Client: My target is a Trm112 family protein from Bacteroidota. Where does my minibinder sit on it?

Target: MKIATIKKLCCPFDHADLQLTTISTNLEGDVLEGFLHCTTCTRLYPIVKGIPIMSPDEYREFSLEQPLLERWEKHLEGKTYKNFRLTGTAVNVIDKQ

Starting binder: SDEEDFEDVLRDFREDFREAFRELEEEDDDIARLLRRARKGPPYFFPYAVRGGRVALRAFENQ

Co-folded model of the target and the binder:
């Protein structure tokens, strides 16, 4: 899915803004893997094969998502994943120029 | 507008989903299982909400 299209999405739970983290793209810059993080409810929505998976909580299964979270651990460092929400202290790496 | 943004999302989703699902026919890895689970989720409509649109989750229900 194109980044411009992904940016039209909002949280399906509360319609708040989502922050996109891109993990991989194709040669044309379309997102293949990444995630969307709600700025209000803190829910994390995976993107796989270019498709954002934004199902309601009752239709999500942690065991199906766990392998992705393990592969993406570097992007989730310092945070807690529980009930499909990513919370906690962000990794505070101050990049000095 | 919300309706234009929804139609753009729907068009791109349908194109991408068809392509991804074609690739998944012979796969049984964690990504394939996750996508198949997401496709089966009730309700039938796409699990997307677009900016300003409460309608995104119910787009395919008859009015």
């Amino acid at each position: 899915m194109k980044i411009a299209t992904i940016k039209k999405l909002c949280c399906p739970f509360d319609h708040a803004d989502l922050q996109l983290t891109t993990i991989s793209t194709n040669l044309e810059g379309d997102v293949l893997e990444g995630f969307l993080h709600c700025t209000t409810c803190t829910r994390l929505y995976p993107i796989v094969k270019g498709i954002p998976i934004m199902s309601p909580d009752e239709y999500r299964e942690f065991s199906l998502e766990q392998p992705l979270l393990e592969r993406w651990e570097k992007h989730l460092e310092g945070k807690t994943y529980k009930n499909f929400r990513l919370t906690g202290t962000a990794v505070n790496v101050i990049d000095k120029q | 507008s919300d309706e234009e943004d929804f139609e753009d999302v729907l068009r791109d989703f349908r194109e991408d989903f068809r392509e991804a699902f074609r690739e998944l026919e012979e796969e049984d890895d964690d990504i394939a299982r996750l996508l198949r689970r997401a496709r089966k989720g009730p309700p039938y409509f796409f699990p997307y909400a677009v900016r300003g649109g409460r309608v995104a989750l119910r787009a395919f229900e008859n009015q």

Consultant: The site combines a greasy patch around target Val48, Ile51, Ile53 and Leu64 with charged side chains and exposed backbone near Lys8 and Cys10. All structures and outcomes here are computed predictions, unchecked by experiment.

Client: What would you expect from p.Ala20Met, p.Leu24Lys and p.Ile31Val? Binder Ala20 grazes target Lys49 and Ile51, Leu24 rests on Lys49, and Ile31 meets Val48 and Lys49.

Consultant: Expect weaker binding, likely. No reliable pose emerges, so contacts cannot explain why.

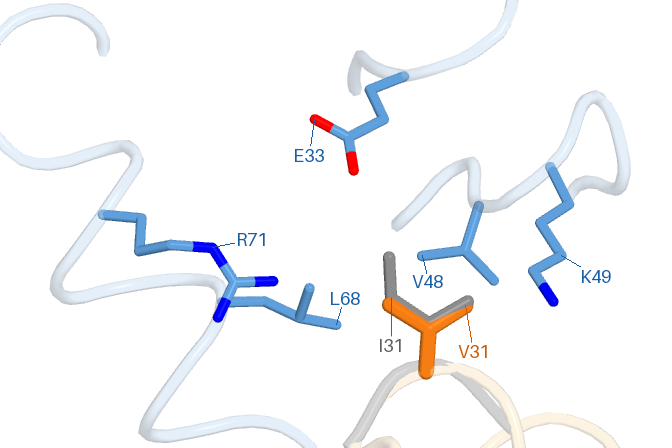
p.Ile31Val near target Val48 and Lys49, with the old side chain gray, the new orange and target residues blue. Dashes in these pictures mark polar contacts in a single prediction; the discussion ignores those that don't recur across predictions.

Client: Does a variant with p.Asp8Ser, p.Val9Ala and p.Arg37Lys at least match the start? Asp8 pairs with target Lys8, Val9 touches Thr5, Lys8 and Leu9, and Arg37 engages Glu61, Leu64 and the Tyr59 backbone.

Consultant: No, it is predicted to fall short. Its placement is uncertain, but serine gives up the charge that complements target Lys8.

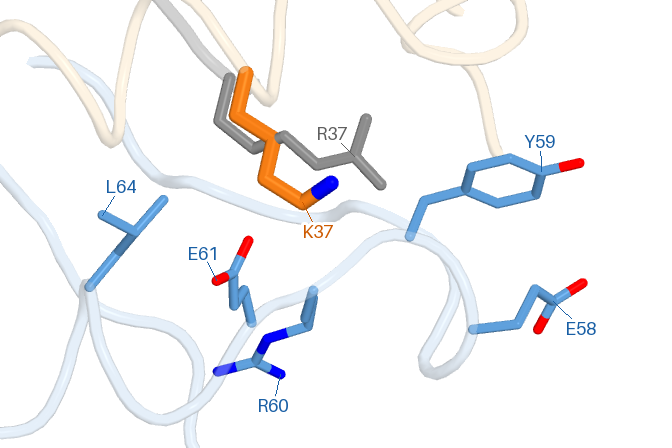
p.Arg37Lys near target Tyr59 and Glu61.

Client: Tell me whether p.Arg33Ile with p.Arg37Asp affects binding. Arg33 brushes target Leu64, and Arg37 pairs with Glu61.

Consultant: It seems to: predicted binding weakens sharply. There is no dependable pose, though aspartate might repel target Glu61.

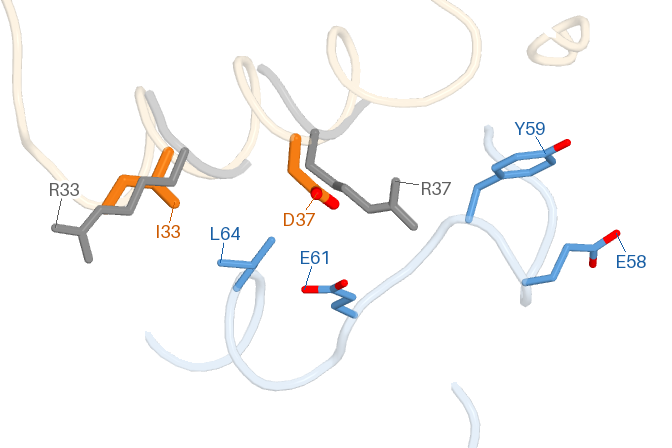
p.Arg37Asp and p.Arg33Ile near target Glu61 and Leu64.

Client: What about p.Asp12Leu, p.Phe13Val and p.Leu24Glu? Asp12 hydrogen-bonds to target Thr5, while binder Phe13 and Leu24 touch Met1 and Lys49 respectively.

Consultant: Expect weaker binding. The arrangement is unresolved; losing a hydrogen bond and an aromatic ring may contribute.

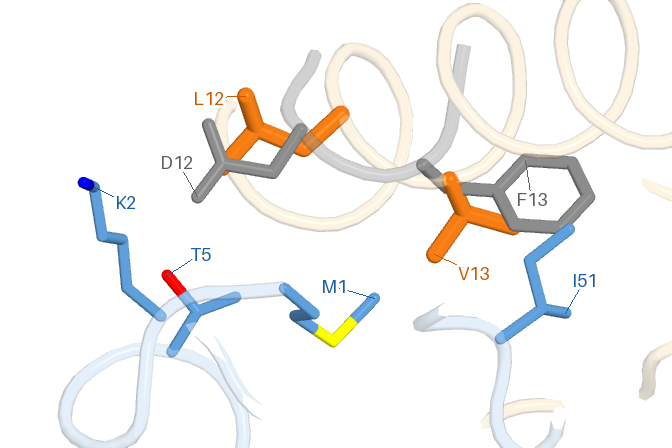
p.Asp12Leu and p.Phe13Val near target Met1 and Thr5.

Client: Do p.Asp12Asn, p.Asp30Tyr and p.Leu34Gly hold up? Asp12 bonds to target Thr5, Asp30 meets Pro67 and Arg71, and Leu34 nestles among Val48, Ile53, Leu64 and Glu65.

Consultant: No, the prediction falls far short, without a trustworthy pose. Glycine plausibly removes hydrophobic packing and loosens the second helix.

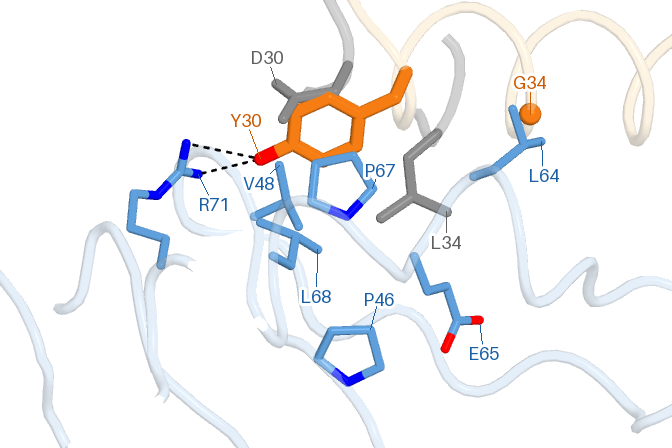
p.Asp30Tyr and p.Leu34Gly near target Val48, Leu64 and Arg71.

Client: Do p.Leu10Val and p.Pro42Phe matter? Leu10, in the first helix, has no lasting target contact; Pro42, in the second, leans on target Tyr59.

Consultant: They seem to: predicted binding improves greatly, and both carry forward in the best design so far. Neither new residue steadily touches the target, although binder Phe13 gains target Pro52, and binder Asp30 and Arg33 settle against Leu64. Replacing a helical proline may let the binder seat better, but neither change is isolated.

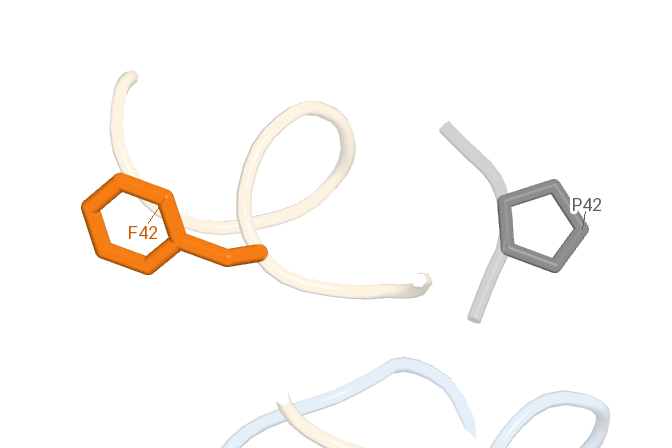
p.Pro42Phe, with the old binder overlaid on the new pose and no target residue close enough to draw.

Client: What should I expect from adding p.Leu24Phe and p.Arg58Leu? Both sit in loops, Leu24 now skimming target Lys49 and Arg58 making no steady contact.

Consultant: Expect weaker binding. Phe24 lies against target Lys49 and Leu58 stays free, so the contacts don't explain the loss.

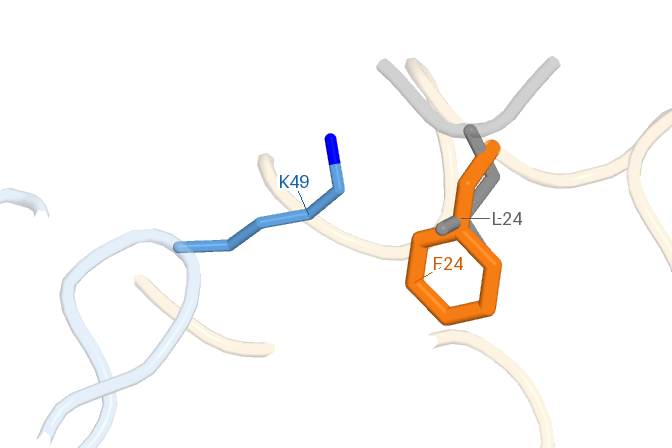
p.Leu24Phe near target Lys49.

Client: I need to match the best design so far. Do p.Asp12Trp and p.Glu23Tyr clear that bar? Asp12 bonds with target Lys2 and Thr5; Glu23 grazes Lys49.

Consultant: No, predicted binding is far weaker. Trp12 reaches target Met1, Ile51 and Pro52, while Tyr23 finds no partner. Added bulk apparently cannot replace the salt bridge and hydrogen bond, and binder Phe13 also loses target Met1.

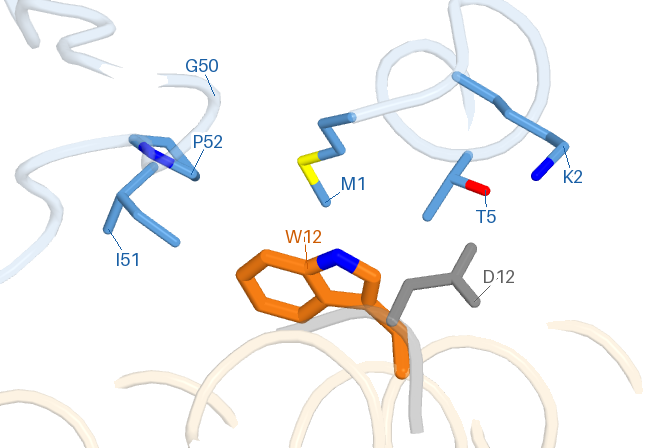
p.Asp12Trp near target Met1, Lys2 and Thr5.

Client: Do p.Asp30Pro, p.Gly41Gln and p.Ala49Met affect binding? Along the second helix, Asp30 touches target Leu64, Gly41 skims Ser55, Pro56 and Tyr59, and Ala49 shares a backbone hydrogen bond with Cys10.

Consultant: They seem to: modelled binding improves, and all three are kept. Pro30 rests on target Leu64 and Pro67, Gln41 hydrogen-bonds to Ser55 and touches Tyr59, and Met49 keeps the backbone bond while reaching Met54. Proline often suits a helix's start, and the longer side chains probably fill unused space, but the credit cannot be divided.

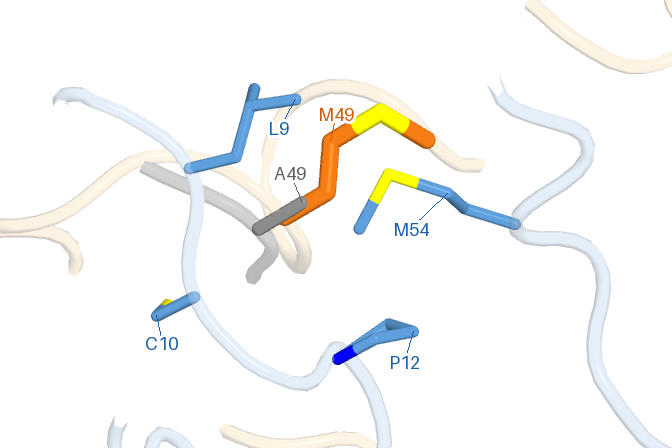
p.Ala49Met near target Cys10 and Met54.

Client: What would p.Phe13Leu with p.Arg51Trp do? Binder Phe13 covers target Met1, Leu9 and Pro52. Loop residue Arg51 pairs with target Asp17 and bonds to the backbone of Lys7, Lys8 and Leu9.

Consultant: Expect much weaker binding. Leu13 loses target Leu9. Trp51 lies along target Lys8 to Cys10 but keeps only the Lys8 backbone bond, suggesting that packing poorly replaces arginine's polar network.

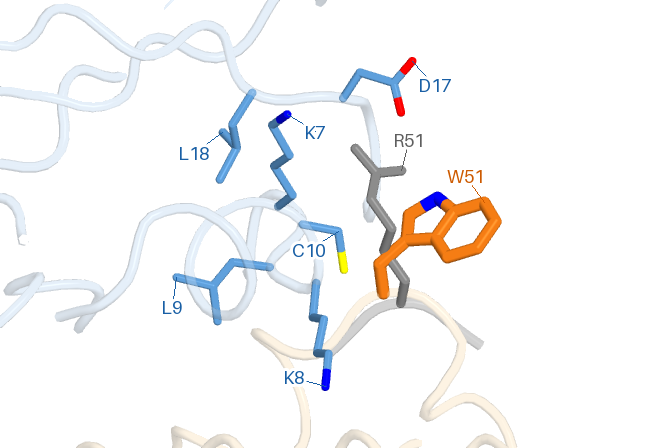
p.Arg51Trp near target Lys8 and Asp17.

Client: Do p.Asp8Glu, p.Leu24Val and p.Ile31Asp clear the bar? Asp8 pairs with target Lys8, Leu24 touches Lys49, and Ile31 meets Val48 and Leu68.

Consultant: No, they fall far short in the prediction. Glu8 and Val24 keep their partners. Asp31 pairs with target Arg71 but puts a charge against greasy Val48, which may be costly.

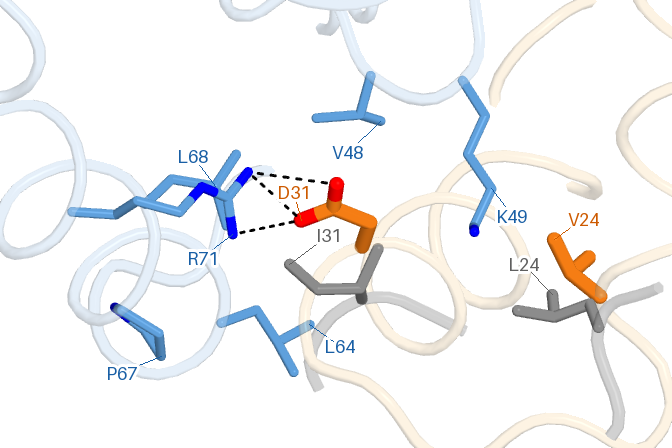
p.Ile31Asp and p.Leu24Val near target Val48, Lys49 and Arg71.

Client: Tell me whether p.Asp29Ser with p.Arg51Lys matters. Asp29 has no regular partner; Arg51 holds target Asp17 and the Lys7 to Leu9 backbone.

Consultant: It doesn't appear to: predicted binding is about the same, and neither change is kept. Ser29 stays free. Lys51 retains the salt bridge and the bonds to target Lys7 and Lys8, so a long, positive side chain seems to suffice.

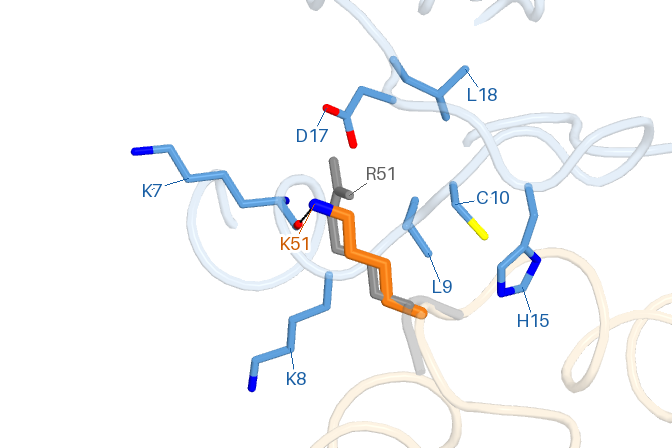
p.Arg51Lys near target Lys7 and Asp17.

Client: What do you expect from p.Phe13Asn, p.Leu34Tyr and p.Arg58Gln? Binder Phe13 covers target Met1, Leu9 and Pro52, Leu34 meets Ile53, Leu64 and Glu65, and Arg58 grazes the target's own Phe13.

Consultant: Expect far weaker binding. Asn13 hydrogen-bonds to target Thr5 and Tyr34 to Glu61 and Glu65, while Gln58 is unengaged. The binder shifts, however, and its Asp5 and Asp8 lose their salt bridges to target Lys8, probably outweighing the new bonds.

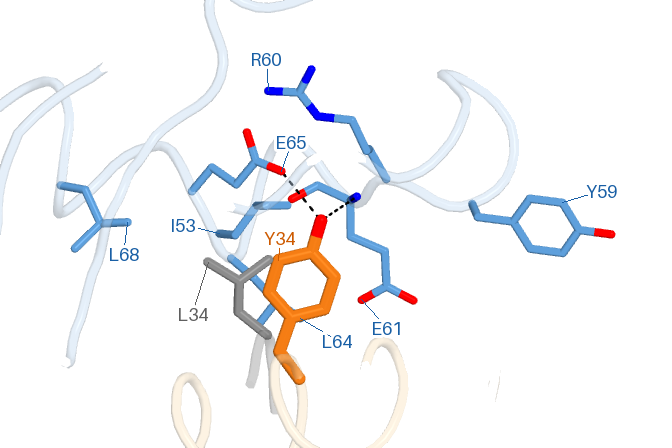
p.Leu34Tyr near target Ile53, Glu61 and Glu65.

Client: Can p.Asp8Trp, p.Arg37Leu and p.Gln41His match the best design so far? Asp8 pairs with target Lys8, Arg37 holds Glu61 and Tyr59, and Gln41 engages Ser55 and Tyr59.

Consultant: No, computed binding is weaker. Trp8 bonds to target Thr5 and touches Lys8, Leu37 hardly reaches the target, and His41 keeps only Tyr59. The lost salt bridges are a plausible cause.

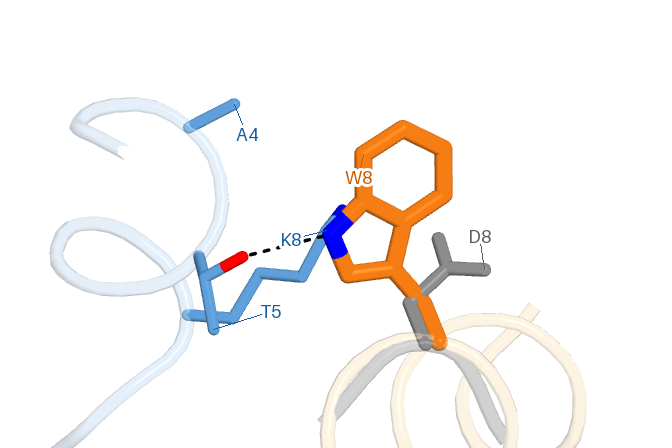
p.Asp8Trp near target Thr5 and Lys8.

Client: Does p.Leu34Phe with p.Arg51Ala alter binding? Leu34 sits against target Ile53, Leu64 and Glu65; Arg51 grips Asp17 and the backbone around Lys8.

Consultant: It seems to: predicted binding weakens greatly. Phe34 additionally reaches target Pro46, Val48 and Leu68, but Ala51 loses its hold. Either the lost polar network or crowding by the ring could be responsible.

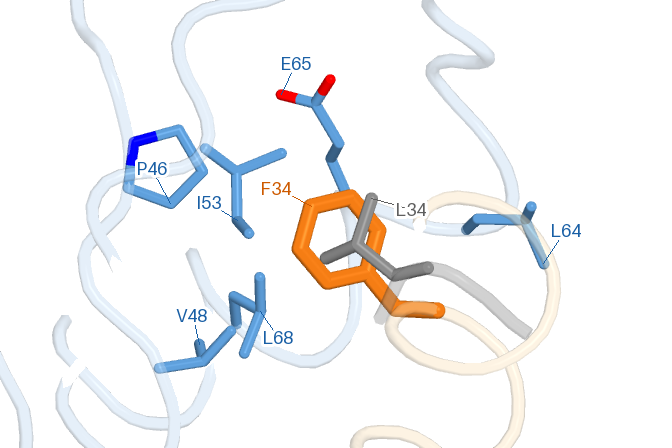
p.Leu34Phe near target Val48, Ile53 and Leu68.

Client: What would p.Phe45Tyr, p.Met49Val and p.Arg51His bring? Phe45 rests on target Pro56 and Tyr59, Met49 meets Cys10 and Met54, and Arg51 pairs with Asp17.

Consultant: Expect much weaker binding. Tyr45 only brushes its partners, Val49 loses target Met54, and His51 disengages. Histidine is probably too short and too weakly charged here, though all three losses may count.

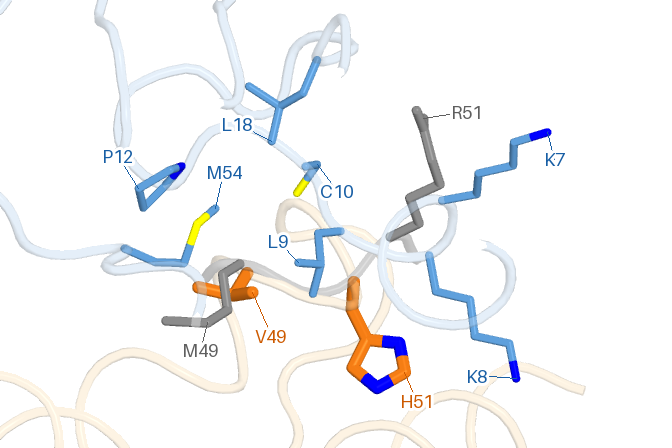
p.Arg51His and p.Met49Val near target Lys8, Cys10 and Met54.

Client: Do p.Phe17Leu, p.Arg37Tyr and p.Leu57Ile meet my bar? Phe17 touches target Ile51, Arg37 bonds with Glu61 and Tyr59, and Leu57 skims target Pro12 and Phe13.

Consultant: No, they are predicted to fall far below it. Leu17 keeps target Ile51, and Ile57 meets Pro12. Tyr37 lies against target Tyr59, Glu61 and Leu64 without arginine's polar bonds, which may explain the drop.

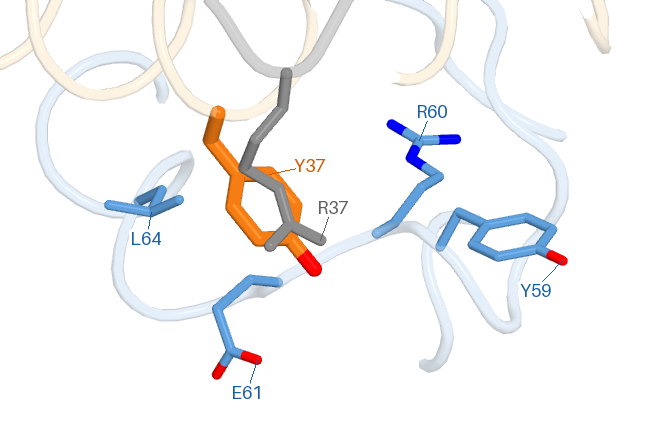
p.Arg37Tyr near target Tyr59 and Glu61.

Client: Do p.Leu34Gln, p.Phe45Gln and p.Val50Gln affect binding? Leu34 meets target Ile53, Leu64 and Glu65, Phe45 covers Pro56 and Tyr59, and Val50 grazes Lys8 and Cys10.

Consultant: They seem to: modelled binding weakens sharply. Gln34 makes only glancing contact, the other glutamines make nothing steady, and the binder shifts. Polar amides likely suit these greasy surfaces poorly.

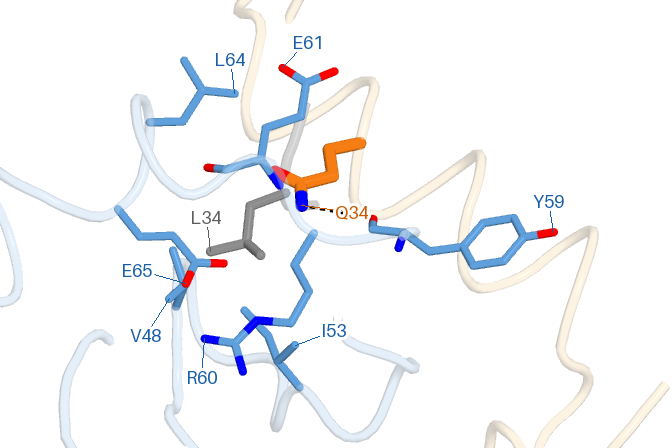
p.Leu34Gln near target Ile53 and Leu64.

Client: Which design is best overall?

Consultant: The one carrying p.Leu10Val, p.Asp30Pro, p.Gly41Gln, p.Pro42Phe and p.Ala49Met. It has a confidently modelled interface and is predicted to bind far better than the start.

Its sequence: SDEEDFEDVVRDFREDFREAFRELEEEDDPIARLLRRARKQFPYFFPYMVRGGRVALRAFENQ

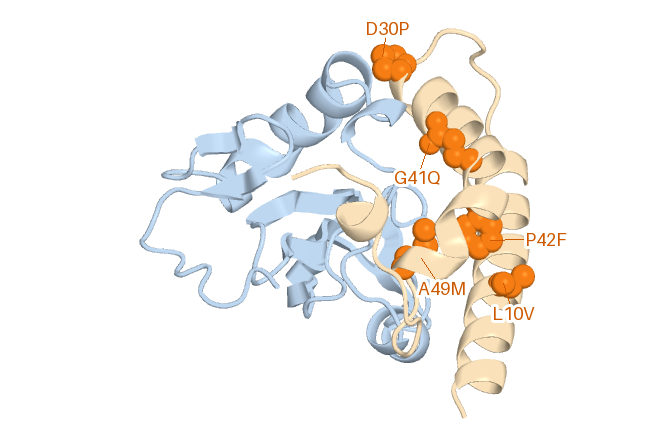
The final complex, with the target pale blue, the binder pale orange and side chains differing from the start as orange spheres.

Client: So what does this target want from a binder?

Consultant: The predictions favor a hydrophobic core: aromatic binder Phe13 and Phe17 against target Met1, Leu9, Ile51 and Pro52, aliphatic binder Ile31, Leu34 and Leu35 across the patch around target Val48 and Ile53, and binder Phe45 on target Pro56 and Tyr59.

Around it, they favor matched polar partners: binder Asp5 and Asp8 for target Lys8, Asp12 for target Thr5, Arg37 for target Glu61, and arginine or lysine at 51 for target Asp17 and the nearby backbone. Binder Val10 with Phe42 helps as a set, as does Pro30 with Gln41 and Met49.

They disfavor making the core polar, replacing binder Leu34 with glycine or a ring, and trading salt bridges for bulk. Because every variant combines changes, each single-position preference remains an inference.